Interviewer: The target is an RNA-binding protein from Pseudomonadota: MSRLLLTNIDPGTSDEEIQAFLEKYGFPPFDNLEHEDGDGTHPAVLLTYGNLDPAVLGKLQQRIDHMYWKKRQLSASILHDRFA

The starting nanobody, numbered sequentially, is: QVQLQESGGGLVQPGGSLRLSCAASGYTSSNGRNNWVRQAPGEGREWVSGINWKTGRTYYADSVKGRFTIARDNVKNTLYLLMDSLKSDDTAVYYCARTVFSRRTKSAITYWGQGTQVTVSS

Designer: Every structure and binding outcome here is computed, not measured.

Interviewer: The first round is Thr110Asn, in the binder's CDR3 loop. Thr110 hydrogen-bonds to the target backbone at Phe30 and Asp31 and rests against Asp31. Would the variant bind less well?

Designer: Yes, far less well, by prediction. No reliable binding arrangement emerges. Threonine's short, branched side chain probably holds its hydroxyl against the target backbone in a way asparagine cannot.

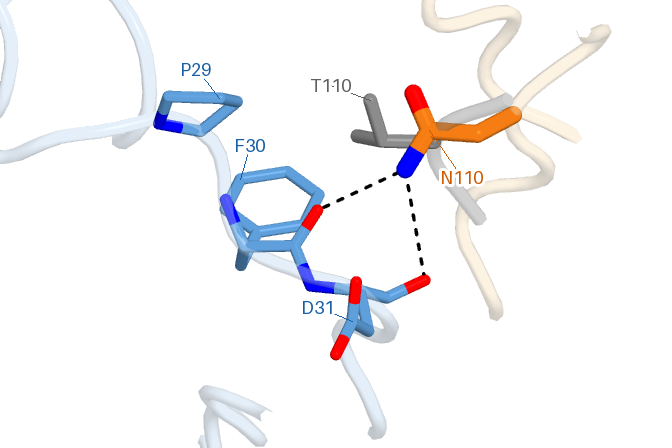
Thr110Asn, with the old side chain gray, the new one orange, and target Pro29, Phe30 and Asp31 blue. Throughout, dashed lines are the polar contacts of just the one model drawn; the text counts only contacts that most of the models share.

Interviewer: Suppose Asn52Ser/Lys106His/Ile109Lys were present. Asn52 has no lasting contact, Lys106 leans on target His35, and Ile109 grazes target Asp31 and Asn32. Would this be a poorer binder?

Designer: No, a better one is predicted, and it becomes the parent sequence. His106 still meets target His35, Lys109 stays peripheral and Ser52 makes no steady contact. The contacts don't explain the gain, and no single swap can take credit.

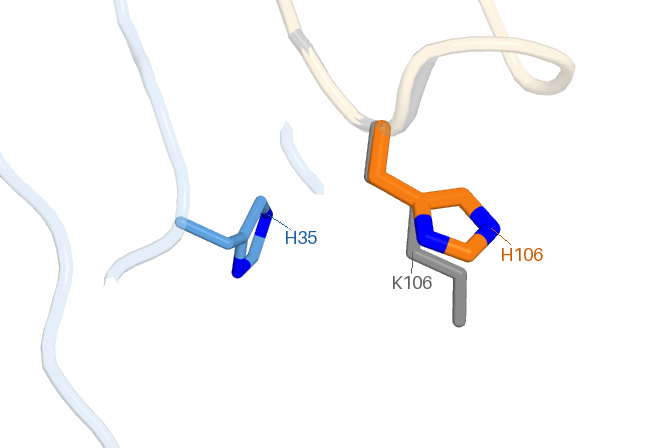
Lys106His beside target His35.

Interviewer: Binder Arg33 forms a salt bridge with target Glu23 and touches Gln19 and Ala20. Ser107 skims target Asp15 and Leu33, and Thr110 holds the target backbone. Arg33Lys/Ser107Ile/Thr110Ser would impair recognition. True?

Designer: True, predicted recognition suffers badly. The model finds no convincing complex. Lysine keeps the charge and serine the hydroxyl, so shape may matter at 33 or 110, though Ile107 could equally be responsible.

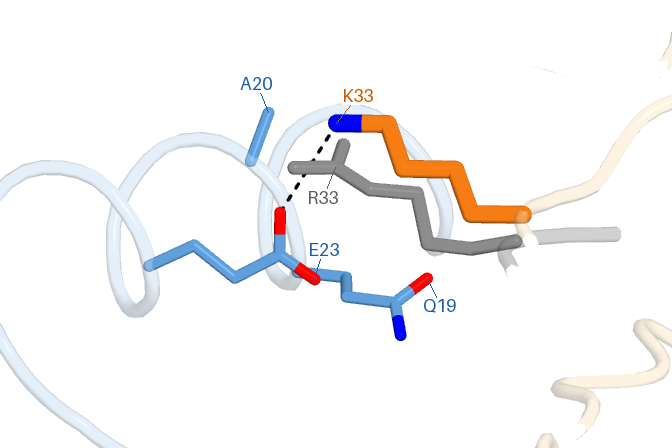
Arg33Lys with target Gln19, Ala20 and Glu23.

Interviewer: Gly32 brushes target Glu16. Asn35 hydrogen-bonds to target Glu23 and touches Pro29, while Thr99 hydrogen-bonds to target Gln19 and touches Phe30. Does Gly32Glu/Asn35Lys/Thr99Asn leave binding intact?

Designer: No, it severely impairs predicted binding. Placement becomes uncertain. The swaps may disrupt closely fitted hydrogen bonds, or Glu32 may repel target Glu16.

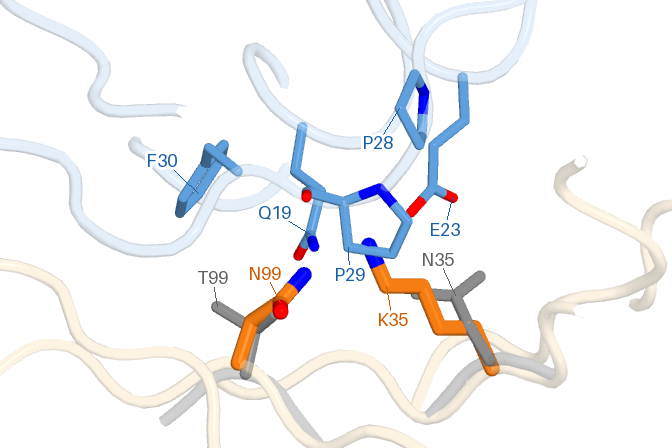
Asn35Lys/Thr99Asn laid onto the parent's pose, with target Gln19, Glu23, Pro29 and Phe30.

Interviewer: What happens if we go with Thr110Arg, replacing the threonine that holds target Phe30 and Asp31?

Designer: Predicted binding gets much weaker. The binder sits differently, with Arg110 forming a salt bridge to target Glu34 but approaching the like-charged target Arg3. That bridge apparently cannot replace threonine's backbone fit.

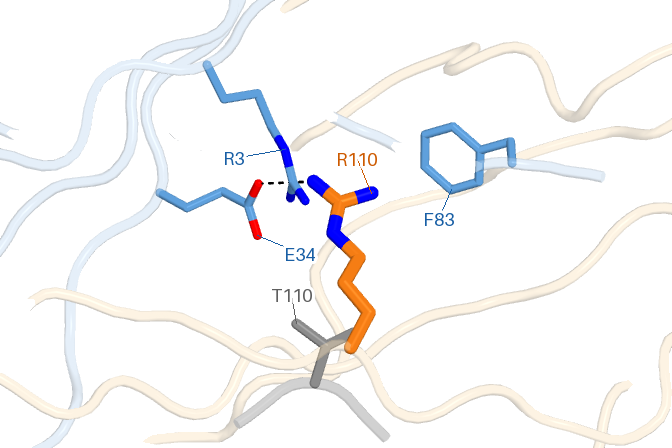
Thr110Arg, with the old binder laid onto the new pose, near target Arg3, Glu34 and Phe83.

Interviewer: Phe101 lies against target Asp15, Glu16 and Gln19. Lys109 grazes target Asp31 and Asn32, beside Thr110's backbone bonds. Would Phe101Tyr/Lys109His/Thr110Glu bind less well than the parent sequence?

Designer: Yes, far less well in the model. There is no dependable pose. Glu110 near target Asp31 suggests charge repulsion, but the swaps aren't separated.

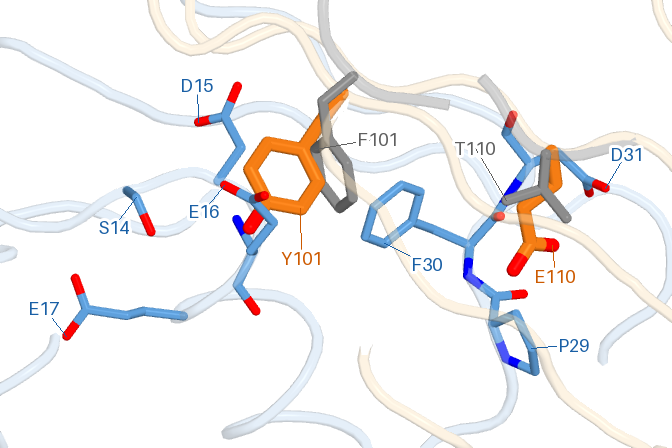
Phe101Tyr/Thr110Glu laid onto the parent's pose, with target Asp15, Glu16, Phe30 and Asp31.

Interviewer: Suppose Phe101Tyr/Ser107Tyr/Ala108Lys were present. Phe101 and Ser107 both reach target Asp15, while Ala108 touches target Phe30 and pairs backbones with target Leu33. A poorer binder?

Designer: Yes, a much poorer one is expected. The complex is unresolved. Lysine may crowd alanine's space, though either tyrosine could contribute.

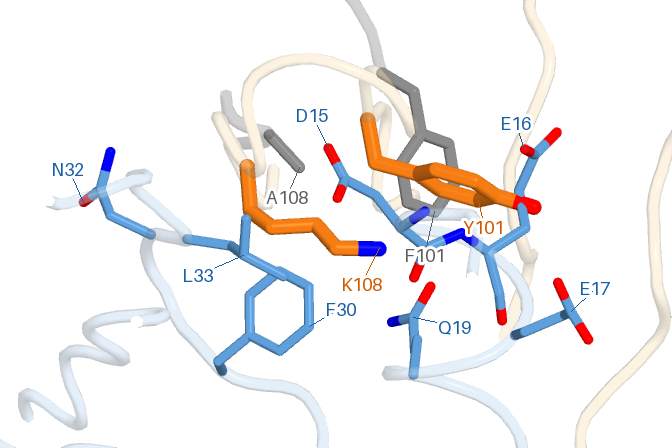
Phe101Tyr/Ala108Lys laid onto the parent's pose, with target Asp15, Glu16, Phe30 and Leu33.

Interviewer: Binder Val100 has no steady target contact. Val100Glu would impair recognition. True?

Designer: Not true; predicted recognition improves, and Glu100 joins the parent sequence. It makes no steady contact either, so the interface offers no direct explanation.

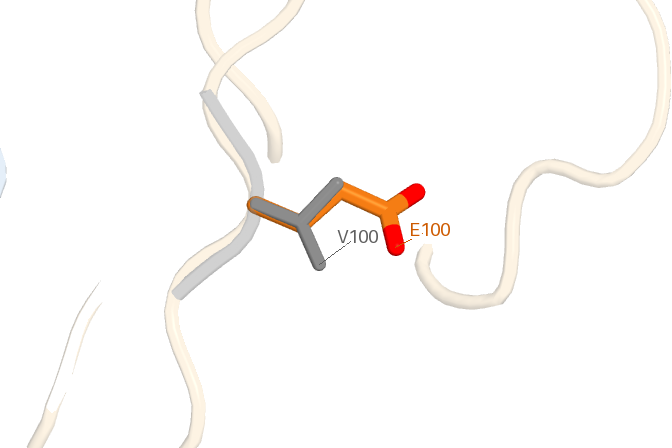
Val100Glu, with no target residue close enough to draw.

Interviewer: Does Ala108Tyr leave binding intact, given alanine's contacts with target Phe30 and Leu33?

Designer: No, computed binding falls sharply. The binder finds no clear seat. Backbone pairing probably brings this position too close to the target for a large side chain, which also fits the variant containing Lys108.

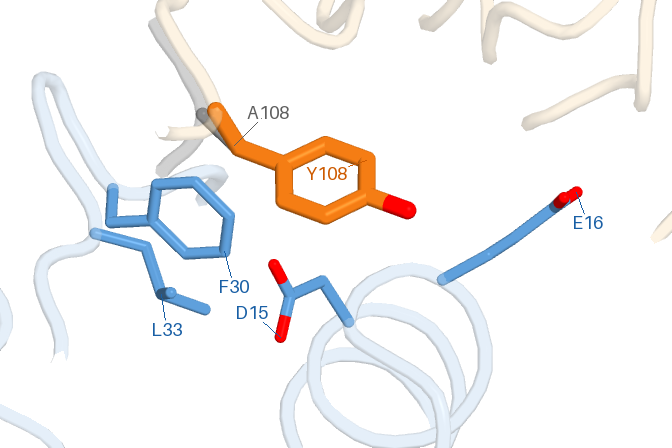
Ala108Tyr laid onto the parent's pose, with target Asp15, Glu16, Phe30 and Leu33.

Interviewer: What happens with Ser107Tyr alone, where serine only skims target Asp15 and Leu33?

Designer: Modelled binding gets much weaker. Yet tyrosine hydrogen-bonds to target Asn32 and lies against it and Glu34. These added contacts don't explain the loss.

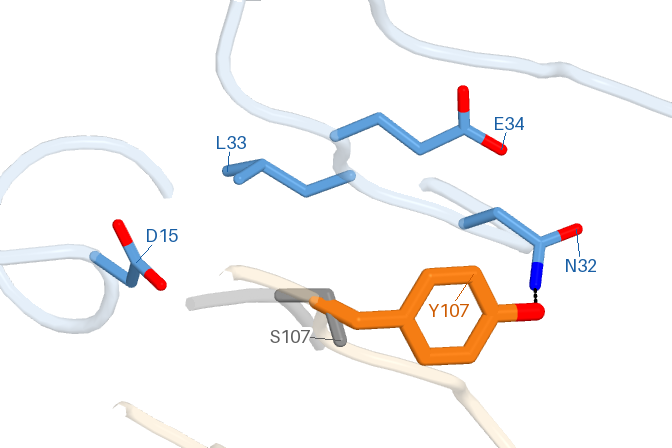
Ser107Tyr with target Asp15, Asn32, Leu33 and Glu34.

Interviewer: Phe101 covers Asp15, Glu16 and Gln19 on the target's helix. Would Phe101Arg bind less well?

Designer: Yes, the prediction is far worse. No trustworthy arrangement appears. A positive charge looks suited to those acids, but the ring's packing seems to matter more.

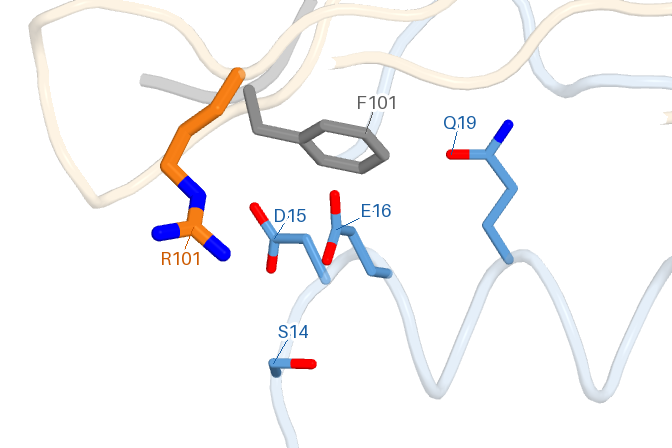
Phe101Arg with target Asp15, Glu16 and Gln19.

Interviewer: Suppose Phe101Leu replaced the ring on that same patch. Would this be a poorer binder?

Designer: Yes, much poorer, by prediction. Placement is again uncertain. Leucine is hydrophobic too, which suggests the patch needs phenylalanine's broad, flat shape.

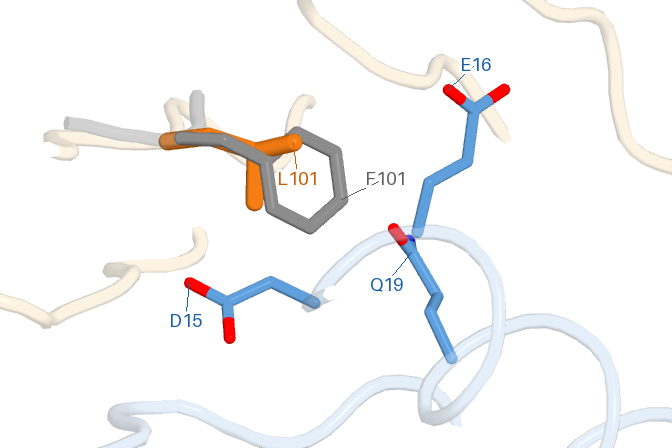
Phe101Leu with target Asp15, Glu16 and Gln19.

Interviewer: Arg33 pairs with target Glu23, Arg57 has no lasting contact, and Ser107 brushes target Asp15 and Leu33. Arg33His/Arg57Asn/Ser107Thr would impair recognition. True?

Designer: True, predicted recognition is impaired. His33 touches target Gln19, Ala20 and Glu23 but lacks the salt bridge. Contacts at 57 and 107 are unchanged, making that loss the likeliest cause, though it isn't isolated.

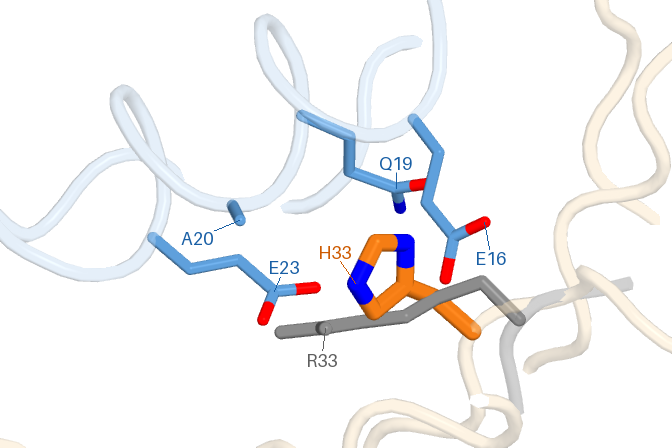
Arg33His with target Glu16, Gln19, Ala20 and Glu23.

Interviewer: Binder Asn31 just reaches target Glu16. Does Asn31Glu leave binding intact?

Designer: Yes, predicted binding is essentially untouched, and the parent sequence stays as it is. The new glutamate also only grazes target Glu16, probably too lightly for repulsion to matter.

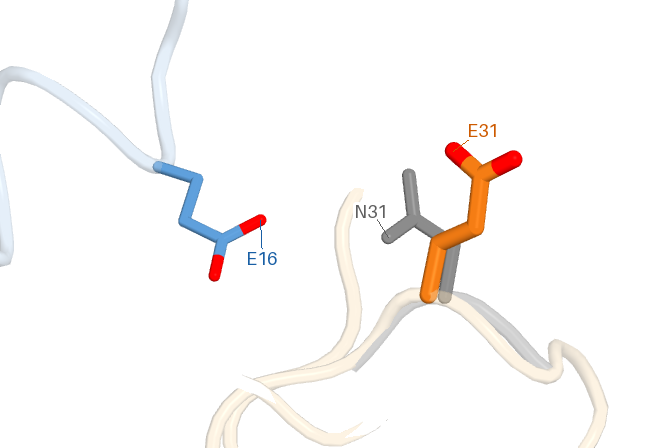
Asn31Glu beside target Glu16.

Interviewer: Trp53, in CDR2, has no steady target contact. What happens if we go with Trp53Val?

Designer: Predicted binding improves, so Val53 enters the parent sequence. It makes no steady contact itself, but binder Arg33 gains packing and a salt bridge with target Glu16, and binder Trp47 hydrogen-bonds to target Glu23. Removing the bulky ring may let these neighbours settle against the helix.

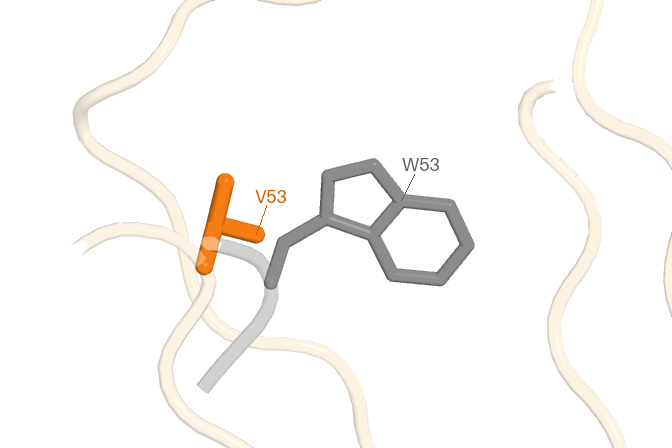
Trp53Val, with no target residue close enough to draw.

Interviewer: Arg33 now bridges target Glu16 and Glu23, lying across Gln19 and Ala20. Would Arg33Ser bind less well?

Designer: Yes, far less well in the model. Serine hydrogen-bonds to target Gln19, but the salt bridges vanish. It presumably lacks both the reach and the charge this acidic helix favors.

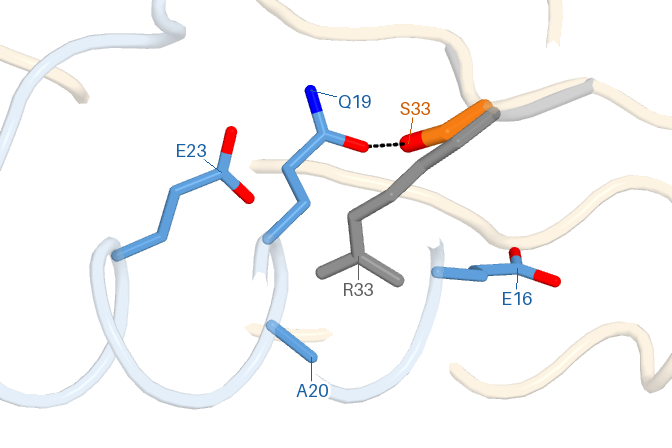
Arg33Ser with target Glu16, Gln19, Ala20 and Glu23.

Interviewer: Suppose Gly32Asn/His106Ser/Lys109Thr were present. Gly32 skims target Glu16, His106 rests on and hydrogen-bonds to target His35, and Lys109 brushes target Asp31 and Asn32. A poorer binder?

Designer: Yes, a far poorer one is predicted. Ser106 makes only glancing contacts, binder Asn32 has no steady partner, and Arg33 loses its packing against target Glu16. Thr109 gains a hydrogen bond to target Asn32. The loosened hold on target His35 may contribute, but the swaps come together.

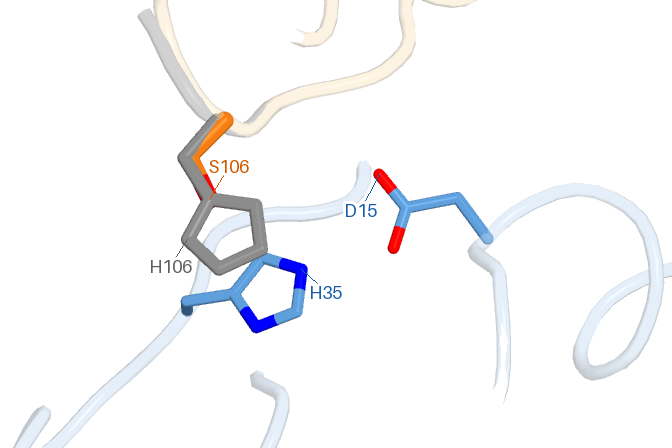
His106Ser with target Asp15 and His35.

Interviewer: Phe101 now lies against target Asp15 and Glu16. Phe101Lys would impair recognition. True?

Designer: True, predicted recognition drops steeply. No credible complex emerges. As with arginine, complementary charge seems a poor substitute for the ring.

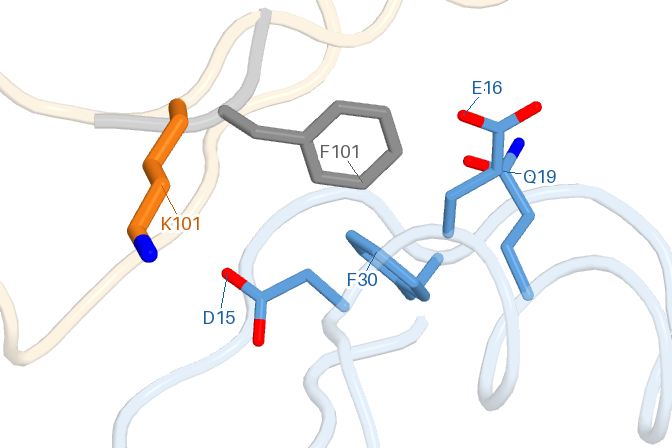
Phe101Lys with target Asp15, Glu16, Gln19 and Phe30.

Interviewer: Which design comes out best overall?

Designer: The one carrying Asn52Ser/Trp53Val/Val100Glu/Lys106His/Ile109Lys. It is predicted to bind far better than the start, with moderate confidence in its interface, where Ser52 now hydrogen-bonds to target Glu16. Its sequence is: QVQLQESGGGLVQPGGSLRLSCAASGYTSSNGRNNWVRQAPGEGREWVSGISVKTGRTYYADSVKGRFTIARDNVKNTLYLLMDSLKSDDTAVYYCARTEFSRRTHSAKTYWGQGTQVTVSS

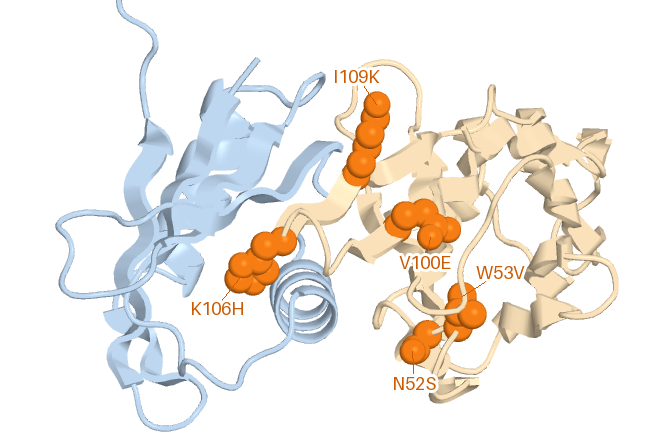
The final complex, with the target pale blue, the binder pale orange and side chains that differ from the start as orange spheres.

Interviewer: What does this target want from a binder?

Designer: Against the target's acidic helix, the predictions favor a long, positive Arg33 spanning target Glu16 and Glu23, and a flat Phe101 over target Asp15 and Glu16. Binder Asn35, Trp47, Ser52 and Thr99 add hydrogen bonds there.

Along the target's strand, they favor a small Ala108 and a branched, hydroxyl-bearing Thr110 for backbone pairing, with His106 meeting target His35. Framework Val37 and Trp112 cover target Pro29, though neither is varied.

They disfavor bulk at 107 and 108, replacing Thr110, removing the charge at 33, and trading Phe101 for an aliphatic or positive side chain. The gains traceable to single swaps, Val100Glu and Trp53Val, come at positions without steady target contact, so the predictions favor keeping the core contacts and adjusting their neighbours.